Side-chain replacements in an antibody Fv against a biotin carboxyl carrier protein

The target is the biotin carboxyl carrier protein subunit of acetyl-CoA carboxylase from Bacteroidota: MDQLIKAMGYADKKIQAFKELKAPMPGLILEIQVSEGQDIEEGDTLLILEAMKMENVIKAPGSGKVKRILLEKGAKVDKNEVIIEMA

The starting Fv, heavy and light variable domains: VH: EVKLVESGGGLVKPGGSLKLSCAASGFTISDYKMSWVRQTADKRLEWVASIFTSGSEYYSGSVKGRFTISRDIARNILYLQMSSLRSEDTAMYYCARLEGRPSDLGYWGQGTLVTVSA VL: DVVVTQTPLSLPVSLGDQASISCRSSQSLLDYFGTNDLEWYLQKPGQSPKLLIYKASDRYSGVPDRFSGSGSGTDFTLKISRVEAEDLGVYYCFQDMYLPFTFGGGTKLEIK

In silico complex, binder last:
């Protein structure tokens, strides 16, 4: 299972465009680094999330265009809460 | 051709100030995350500061409150204003495209030496 | 701060040997999307660091295929299948998942 998941993770992330950024854990949005309508590419910083007293730099896994940003700097988020929607 | 050239290093007394420059060519610095990294005599590397494309600035704990990263977009120059310098700040200072998109990575200048000594 | 620990600190080799360098992180570097935010650099004497590997396993442009990166989460390995003289220098791992960004302490690859 673990080896299959790792292989699928690598392949899936290079093929699939992501449609939503969901919070990976509960935390506080420290910065949003993108704007609605912005074209993004793999490796672009989307936001910085403070969780467990660490500042997590969350980066895009692939290309896309930002459709909506649902939360803003200073918002508290729960795991799986949608922060950014992609077009 | 991407090129980064640091300048402004030198000898300075503790408590002093110094401003480093990094002249960039072959790309527009505002389109890239730009960083300062320093290397001490024992060859350890330490990330010092970054300025993201948004203009947001981030600092290591060792320099926060004493150093300011900035850029002059019109002249394509990255800066590091260093204040309240300590002997621990003695290092070779590199300007770099340190993180970002895979195509953004791997460009470092040759460094400028800062020596803090009484 | 995320601590990244390299072993060994010094790695004496003969030319043509295989070399293996370990990097361990105090926090997982596997992000939400399944990408490991770990890079490997080589610094030759008198030069600035040069990028070898990004995302733990992706070879940077122009890097020979005798260099390979592997690992995930907290444990990472850089392997050189046949060491050449141009490979000598100090190797660093680097994490850019968490601020502050941090480098490993370095591994010096040198001739026996």
């Amino acid at each position: 299972m673990d080896q299959l998941i790792k292989a699928m993770g690598y392949a899936d992330k290079k093929i699939q465009a992501f449609k939503e950024l969901k919070a990976p854990m509960p935390g506080l949005i420290l910065e949003i680094q993108v704007s609605e309508g912005q074209d993004i590419e793999e490796g672009d910083t989307l936001l910085i999330l403070e969780a467990m007293k660490m500042e997590n730099v969350i980066k895009a896994p692939g290309s896309g265009k930002v459709k909506r940003i649902l939360l803003e700097k200073g918002a508290k988020v729960d795991k799986n809460e949608v922060i950014i929607e992609m077009a | 051709e991407v090129k980064l050239v640091e300048s402004g290093g030198g000898l300075v007394k503790p408590g002093g100030s110094l401003k480093l420059s990094c002249a960039a060519s072959g790309f527009t610095i505002s389109d890239y995350k730009m960083s300062w990294v320093r290397q001490t005599a024992d060859k350890r590397l330490e990330w010092v500061a970054s300025i993201f494309t948004s203009g947001s600035e981030y600092y290591s704990g060792s320099v926060k409150g004493r150093f300011t990263i900035s850029r002059d977009i019109a002249r394509n120059i990255l800066y590091l204003q260093m204040s309240s310098l300590r002997s621990e700040d003695t290092a070779m200072y590199y300007c770099a495209r340190l993180e970002g998109r895979p195509s953004d990575l791997g460009y470092w200048g040759q460094g400028t030496l800062v020596t803090v000594s009484a | 701060d995320v601590v990244v620990t390299q072993t060994p600190l010094s790695l004496p080799v003969s030319l043509g040997d295989q070399a293996s360098i370990s990097c361990r992180s105090s926090q997982s570097l596997l992000d939400y999307f399944g990408t490991n935010d770990l890079e490997w650099y080589l610094q030759k004497p008198g030069q600035s660091p040069k990028l070898l590997i990004y995302k733990a396993s992706d070879r940077y442009s122009g890097v020979p295929d005798r260099f390979s990166g592997s690992g995930s989460g907290t444990d990472f390995t850089l392997k050189i299948s046949r060491v050449e003289a141009e490979d000598l220098g100090v190797y660093y791992c680097f994490q850019d998942m968490y601020l502050p960004f941090t480098f490993g302490g370095g591994t010096k690859l040198e001739i026996k």

Binder residues carry the prefix H: or L: for the heavy or light chain, and target residues have no prefix. Numbering is sequential along each chain and follows no antibody scheme. All structures here are predictions, and every outcome is computed from the modelled interface, not measured.

The site consists mostly of strands and loops. In the starting model, CDR-L3 pairs its backbone with the target strand at E55 and V57, while CDR-L1 lies against F18, L21, P24 and P61. K59 forms salt bridges with L:D37 and L:D96. The acidic loop holding E41, E42 and D44 meets H:R101 and L:K55, and CDR-H2 reaches Q33, T45 and I48. Each variant is compared with the parent, meaning the best design up to that point.

Variant 1. The replacement is L to Y at position L:99, in CDR-L3. The leucine packs against E55 and V57 and makes a backbone hydrogen bond with E55. The calculation strongly disfavors the variant. Tyrosine keeps the backbone bond and lies against I48 and V57, but packing on E55 disappears, along with the bond from H:S56 to Q33 and the contact of H:P102 with E42. These distant losses suggest that the larger ring shifts how the whole Fv sits.

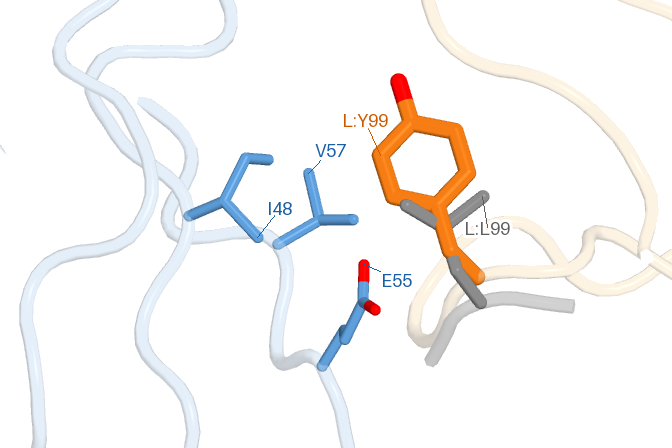
L to Y at L:99 with I48, E55 and V57, showing the old side chain in gray, the new one in orange and target residues in blue. Only one of the repeated predictions is pictured each time, with dashes for its possible hydrogen bonds; the text counts only contacts that most of the models share.

Variant 2. G goes to A at position H:100, in CDR-H3, where the glycine only grazes G43. This is disfavored by the calculation. Alanine finds no lasting contact, H:K33 loses its hydrogen bond to T45, the CDR-H2 bonds around Q33 rearrange, and H:E99 comes close to the like-charged D44. A small change in loop position could be responsible, though the contacts do not single out a cause.

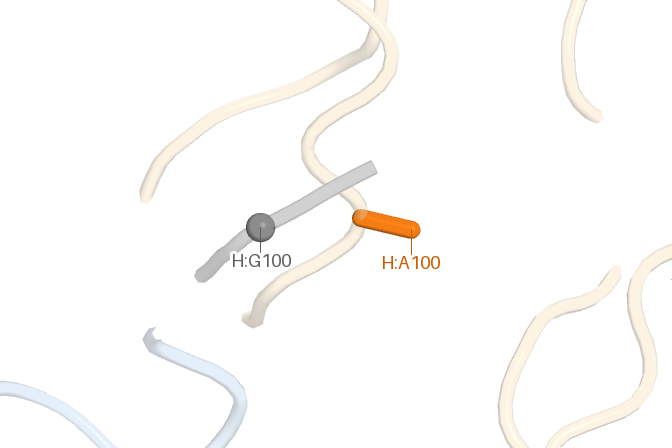
G to A at H:100, with the old binder laid onto the new pose and no target residue near enough to draw.

Variant 3. Two CDR-L3 replacements come together, L to F at position L:99 and F to E at position L:101. Both old side chains rest on V57, and the leucine also contacts E55. The pair is heavily disfavored. L:F99 reproduces the leucine's contacts, whereas L:E101 has no stable partner, and the heavy chain loses hydrogen bonds to T45 and Q33. Putting a carboxylate where a ring covered V57 is plausibly costly, but the bulk at L:99 may also contribute.

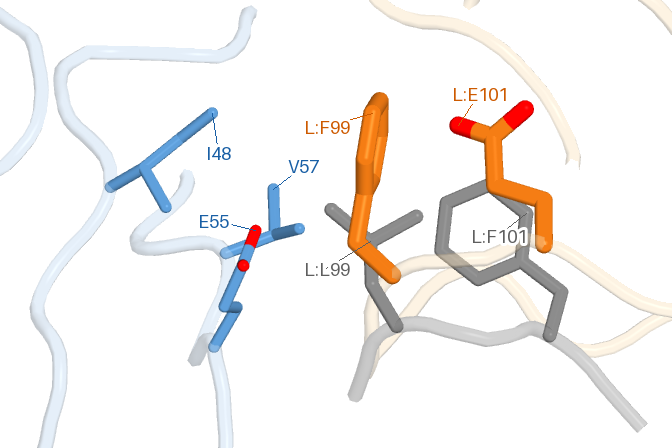
L to F at L:99 and F to E at L:101, with I48, E55 and V57.

Variant 4. In CDR-H2, Y becomes H at position H:58. The tyrosine hydrogen-bonds to Q33 and leans on I48. The calculation favors this variant, and it becomes the parent. Histidine gives up those contacts and bonds to E31, which H:S56 now reaches as well, while H:F52 comes off T45. The compact polar ring probably suits this edge because it lets the loop donate hydrogen bonds to a charged acceptor.

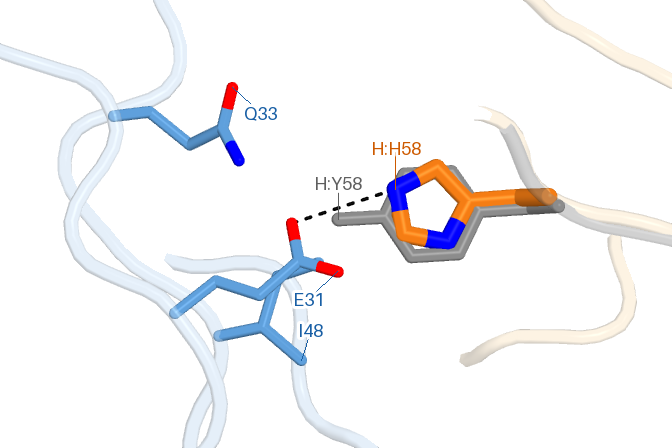
Y to H at H:58, with E31, Q33 and I48.

Variant 5. L is replaced by S at position L:99. In the current parent, the leucine covers V57 and holds the backbone bond to E55. The result is strongly disfavored. Serine retains that bond and touches E55 but leaves V57, and the salt bridge from L:D37 to K59 and the bond from H:K33 to T45 are lost. Since the backbone bond survives with tyrosine, phenylalanine and serine alike, the likely requirement is a nonpolar side chain of about leucine's size and shape.

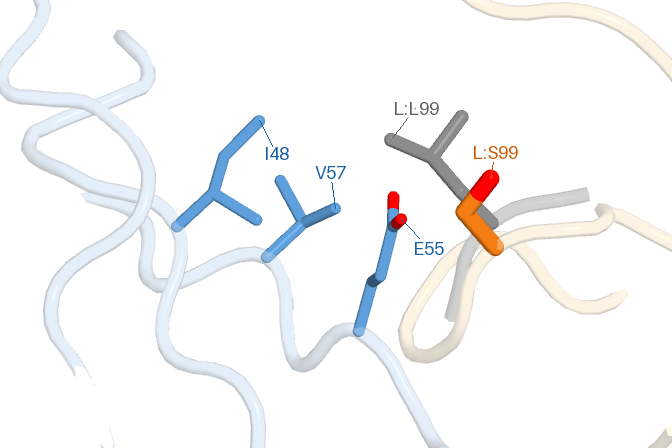
L to S at L:99, with I48, E55 and V57.

Variant 6. The replacement is Y to M at position L:32, in CDR-L1, where the tyrosine lies against P24. It is favored by the calculation and is carried forward alongside H:H58. Methionine keeps P24 and extends to L21 and I58, with other contacts unchanged. Its flexible, nonpolar chain seems to follow this hydrophobic patch more closely than a rigid ring can.

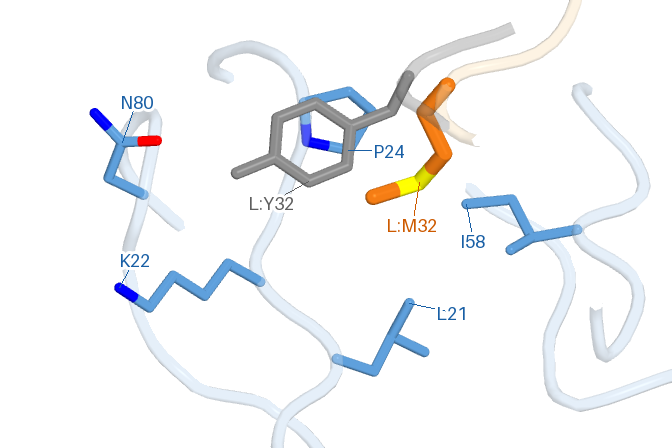
Y to M at L:32, with L21, K22, P24, I58 and N80.

Variant 7. Next door, F goes to M at position L:33. The phenylalanine spans F18, L21 and P61. The calculation disfavors this by a wide margin. Of those partners methionine holds only P61, and L:K55 stops packing against E42. A broad, flat ring is apparently needed to bridge this surface, so what suits one position does not transfer to its neighbor.

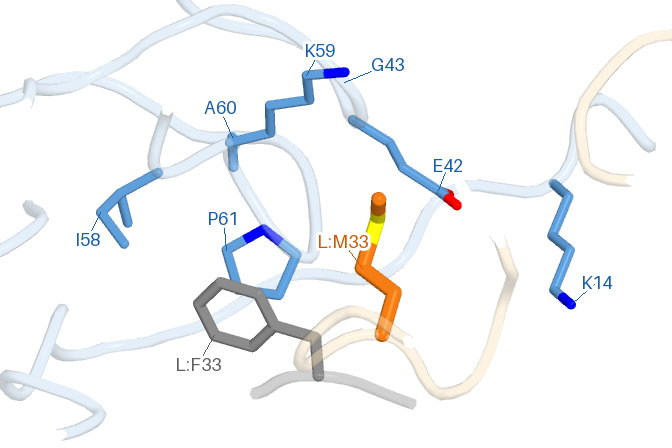
F to M at L:33, with K14, E42, G43, I58, K59, A60 and P61.

Variant 8. G to P at position H:100 is combined with D to H at position L:37, in CDR-L1. The glycine brushes G43, and the aspartate forms a salt bridge with K59. The calculation is essentially indifferent, and the parent stays. Proline makes no persistent contact, and histidine packs against K59 in place of the charge pair. H:K33 loses T45 and approaches the like-charged K59, while H:R101 packs less on the acidic loop. The contacts do not explain why this costs so little, and the replacements may offset each other. Evidently neither the glycine nor this salt bridge is indispensable in the model.

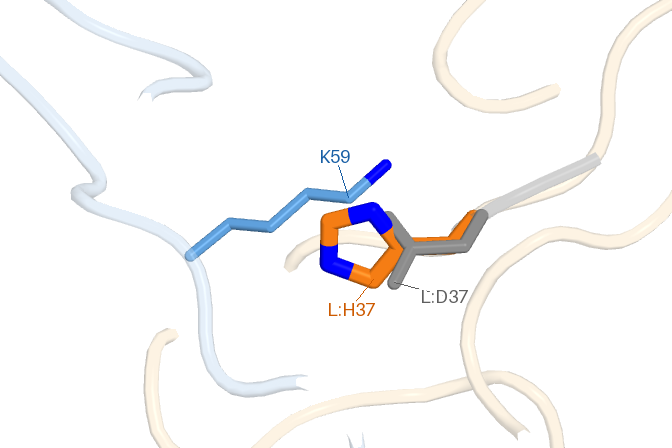
D to H at L:37, with K59.

Variant 9. S becomes L at position H:56, in CDR-H2. The serine hydroxyl bonds to both E31 and Q33. This variant is disfavored. Leucine rests against E31 but has no side-chain group to make either bond. Covering a carboxylate with a nonpolar group while taking away its donor is the probable penalty.

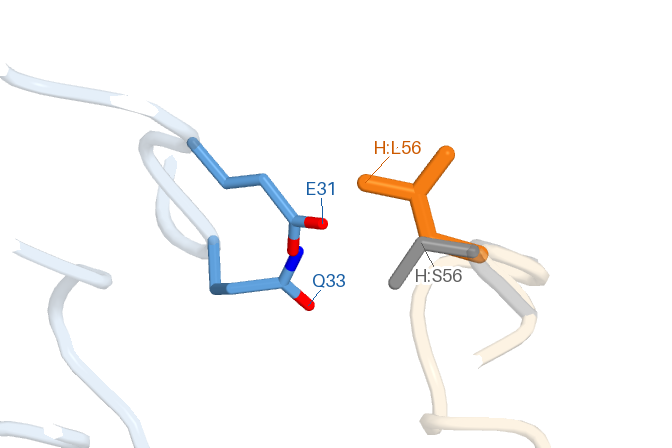
S to L at H:56, with E31 and Q33.

Variant 10. The replacement is F to S at position H:52, a CDR-H2 residue that packs on Q33 in this parent. The calculation shows no clear preference, so the phenylalanine is retained. Serine scarcely reaches Q33, and H:S54 and H:S56 both lose their bonds to it. This suggests that Q33 contributes modestly, and that E31 may be the more important loss in variant 9.

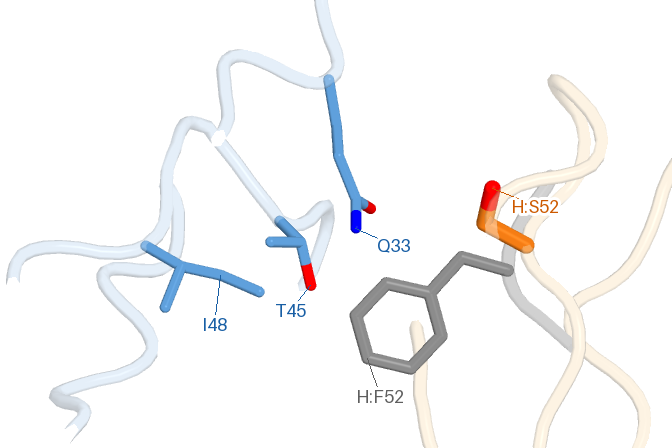
F to S at H:52, with Q33, T45 and I48.

Variant 11. F is replaced by Y at position L:33, adding a hydroxyl to the ring that contacts F18, L21 and P61. The calculation disfavors it. Tyrosine keeps P61 but moves from F18 and L21 to A17, and H:F52 leaves Q33. The hydroxyl probably displaces the ring from its nonpolar seat. Like methionine, tyrosine fails to hold F18 and L21, although the setback is smaller.

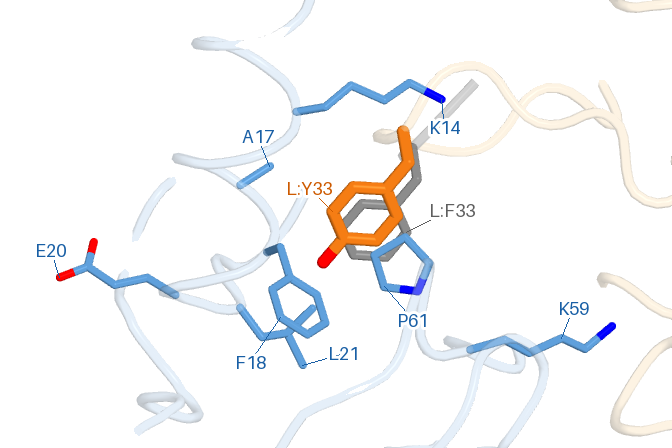
F to Y at L:33, with K14, A17, F18, E20, L21, K59 and P61.

Variant 12. D to N at position L:37 accompanies Y to E at position L:98, in CDR-L3. The aspartate pairs with K59, and the tyrosine lies over M54 and N56. Together they are strongly disfavored. Asparagine reduces the salt bridge to a hydrogen bond, and glutamate still touches M54 and N56. Because variant 8 tolerates losing that salt bridge, suspicion falls on the glutamate, which offers less nonpolar surface and brings negative charge near E55. Neither replacement is tested alone, so this remains an inference.

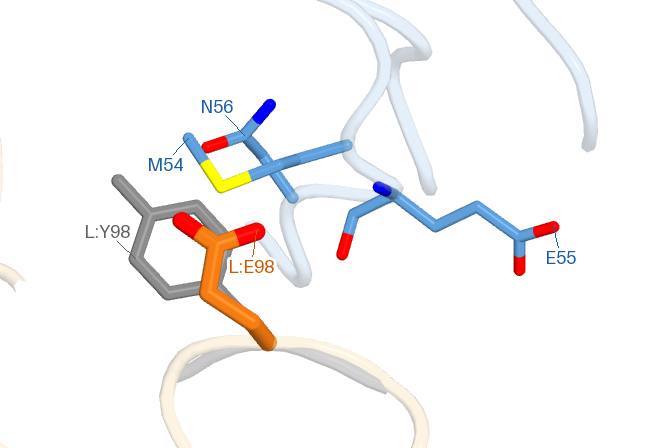
Y to E at L:98, with M54, E55 and N56.

Variant 13. Two CDR-H1 residues change, D to K at position H:31 and Y to R at position H:32. Neither old residue has a stable contact with the target. The calculation favors the pair, and both pass into the parent. The new side chains make no steady contact either, and the only gain is H:F52 packing on T45. Direct contacts therefore explain little. A more positive heavy chain may complement the acidic E41, E42 and D44 at a distance, but the credit cannot be divided between the two replacements.

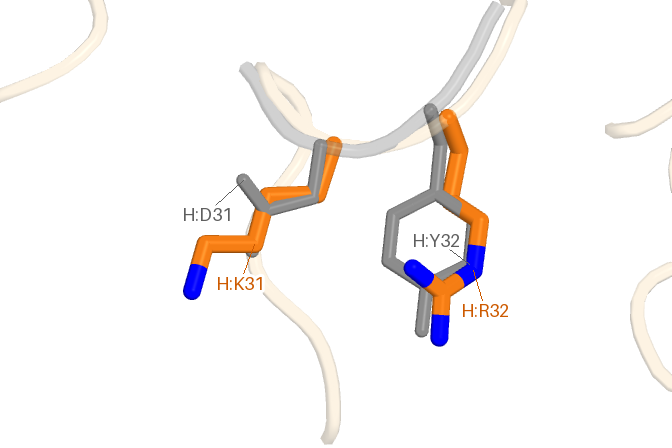
D to K at H:31 and Y to R at H:32, with no target residue close enough to draw.

Variant 14. R goes to T at position H:101, in CDR-H3. The arginine lies along E41 and D44 and forms salt bridges with both. The variant is disfavored by the calculation. Threonine touches only E42, and the bonds from H:K33 to T45 and from L:D96 to the K59 backbone also go. A short, neutral side chain presumably lacks both the reach and the charge that this loop calls for.

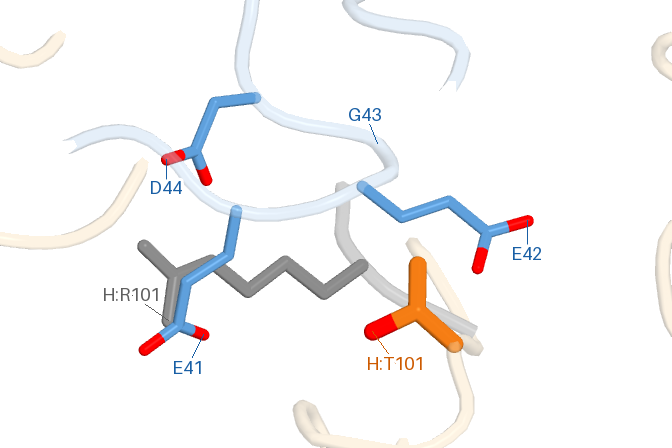
R to T at H:101, with E41, E42, G43 and D44.

Variant 15. K becomes R at position L:55, in CDR-L2, where the lysine packs against E42 and pairs with its charge. The calculation rates the two about equally, and lysine stays. Arginine preserves the salt bridge without the packing, suggesting that either positive side chain serves here.

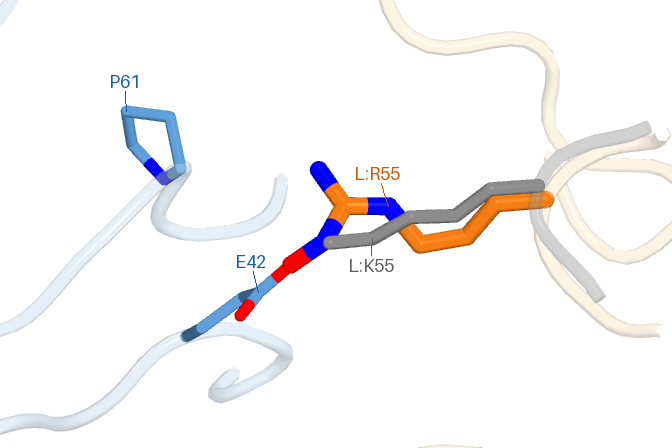
K to R at L:55, with E42 and P61.

The best design is variant 13, which carries Y to H at H:58, Y to M at L:32, D to K at H:31 and Y to R at H:32. The calculation strongly favors it over the starting Fv and predicts its interface with confidence.

Its sequence is: VH: EVKLVESGGGLVKPGGSLKLSCAASGFTISKRKMSWVRQTADKRLEWVASIFTSGSEHYSGSVKGRFTISRDIARNILYLQMSSLRSEDTAMYYCARLEGRPSDLGYWGQGTLVTVSA VL: DVVVTQTPLSLPVSLGDQASISCRSSQSLLDMFGTNDLEWYLQKPGQSPKLLIYKASDRYSGVPDRFSGSGSGTDFTLKISRVEAEDLGVYYCFQDMYLPFTFGGGTKLEIK

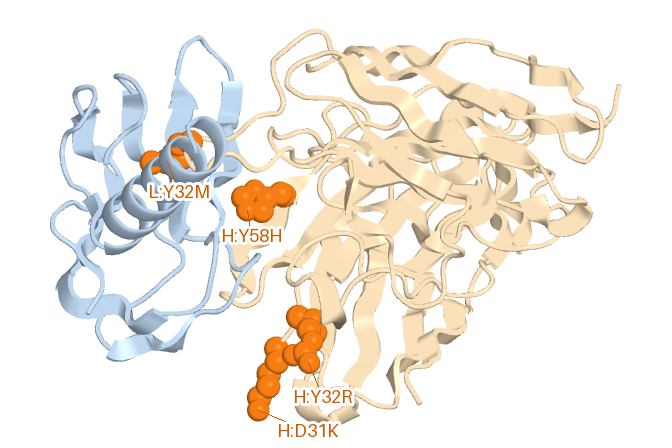
The whole final complex, with the target in pale blue, the binder in pale orange and side chains that differ from the start as orange spheres.

Against this target, the predictions favor close nonpolar packing by the light chain. CDR-L3 pairs its backbone with E55 and V57, and does best with leucine at L:99 and with the aromatic L:Y98 and L:F101 left in place. CDR-L1 prefers flexible methionine at L:32, against L21, P24 and I58, and phenylalanine at L:33, against L21 and P61.

Around that packing, the predictions favor small hydrogen-bond donors at H:56 and H:58 facing E31, arginine at H:101 for E41 and D44, and the basic pair at H:31 and H:32. Either lysine or arginine at L:55 can meet E42. L:D37 and L:D96 pair with K59, though L:37 appears to have some latitude, as does H:52. The changes to avoid are larger or smaller side chains at L:99, methionine or tyrosine at L:33, leucine at H:56, alanine at H:100 and loss of the long positive side chain at H:101. Glutamate at L:98 or L:101 also looks unfavorable, though each is seen only alongside another replacement.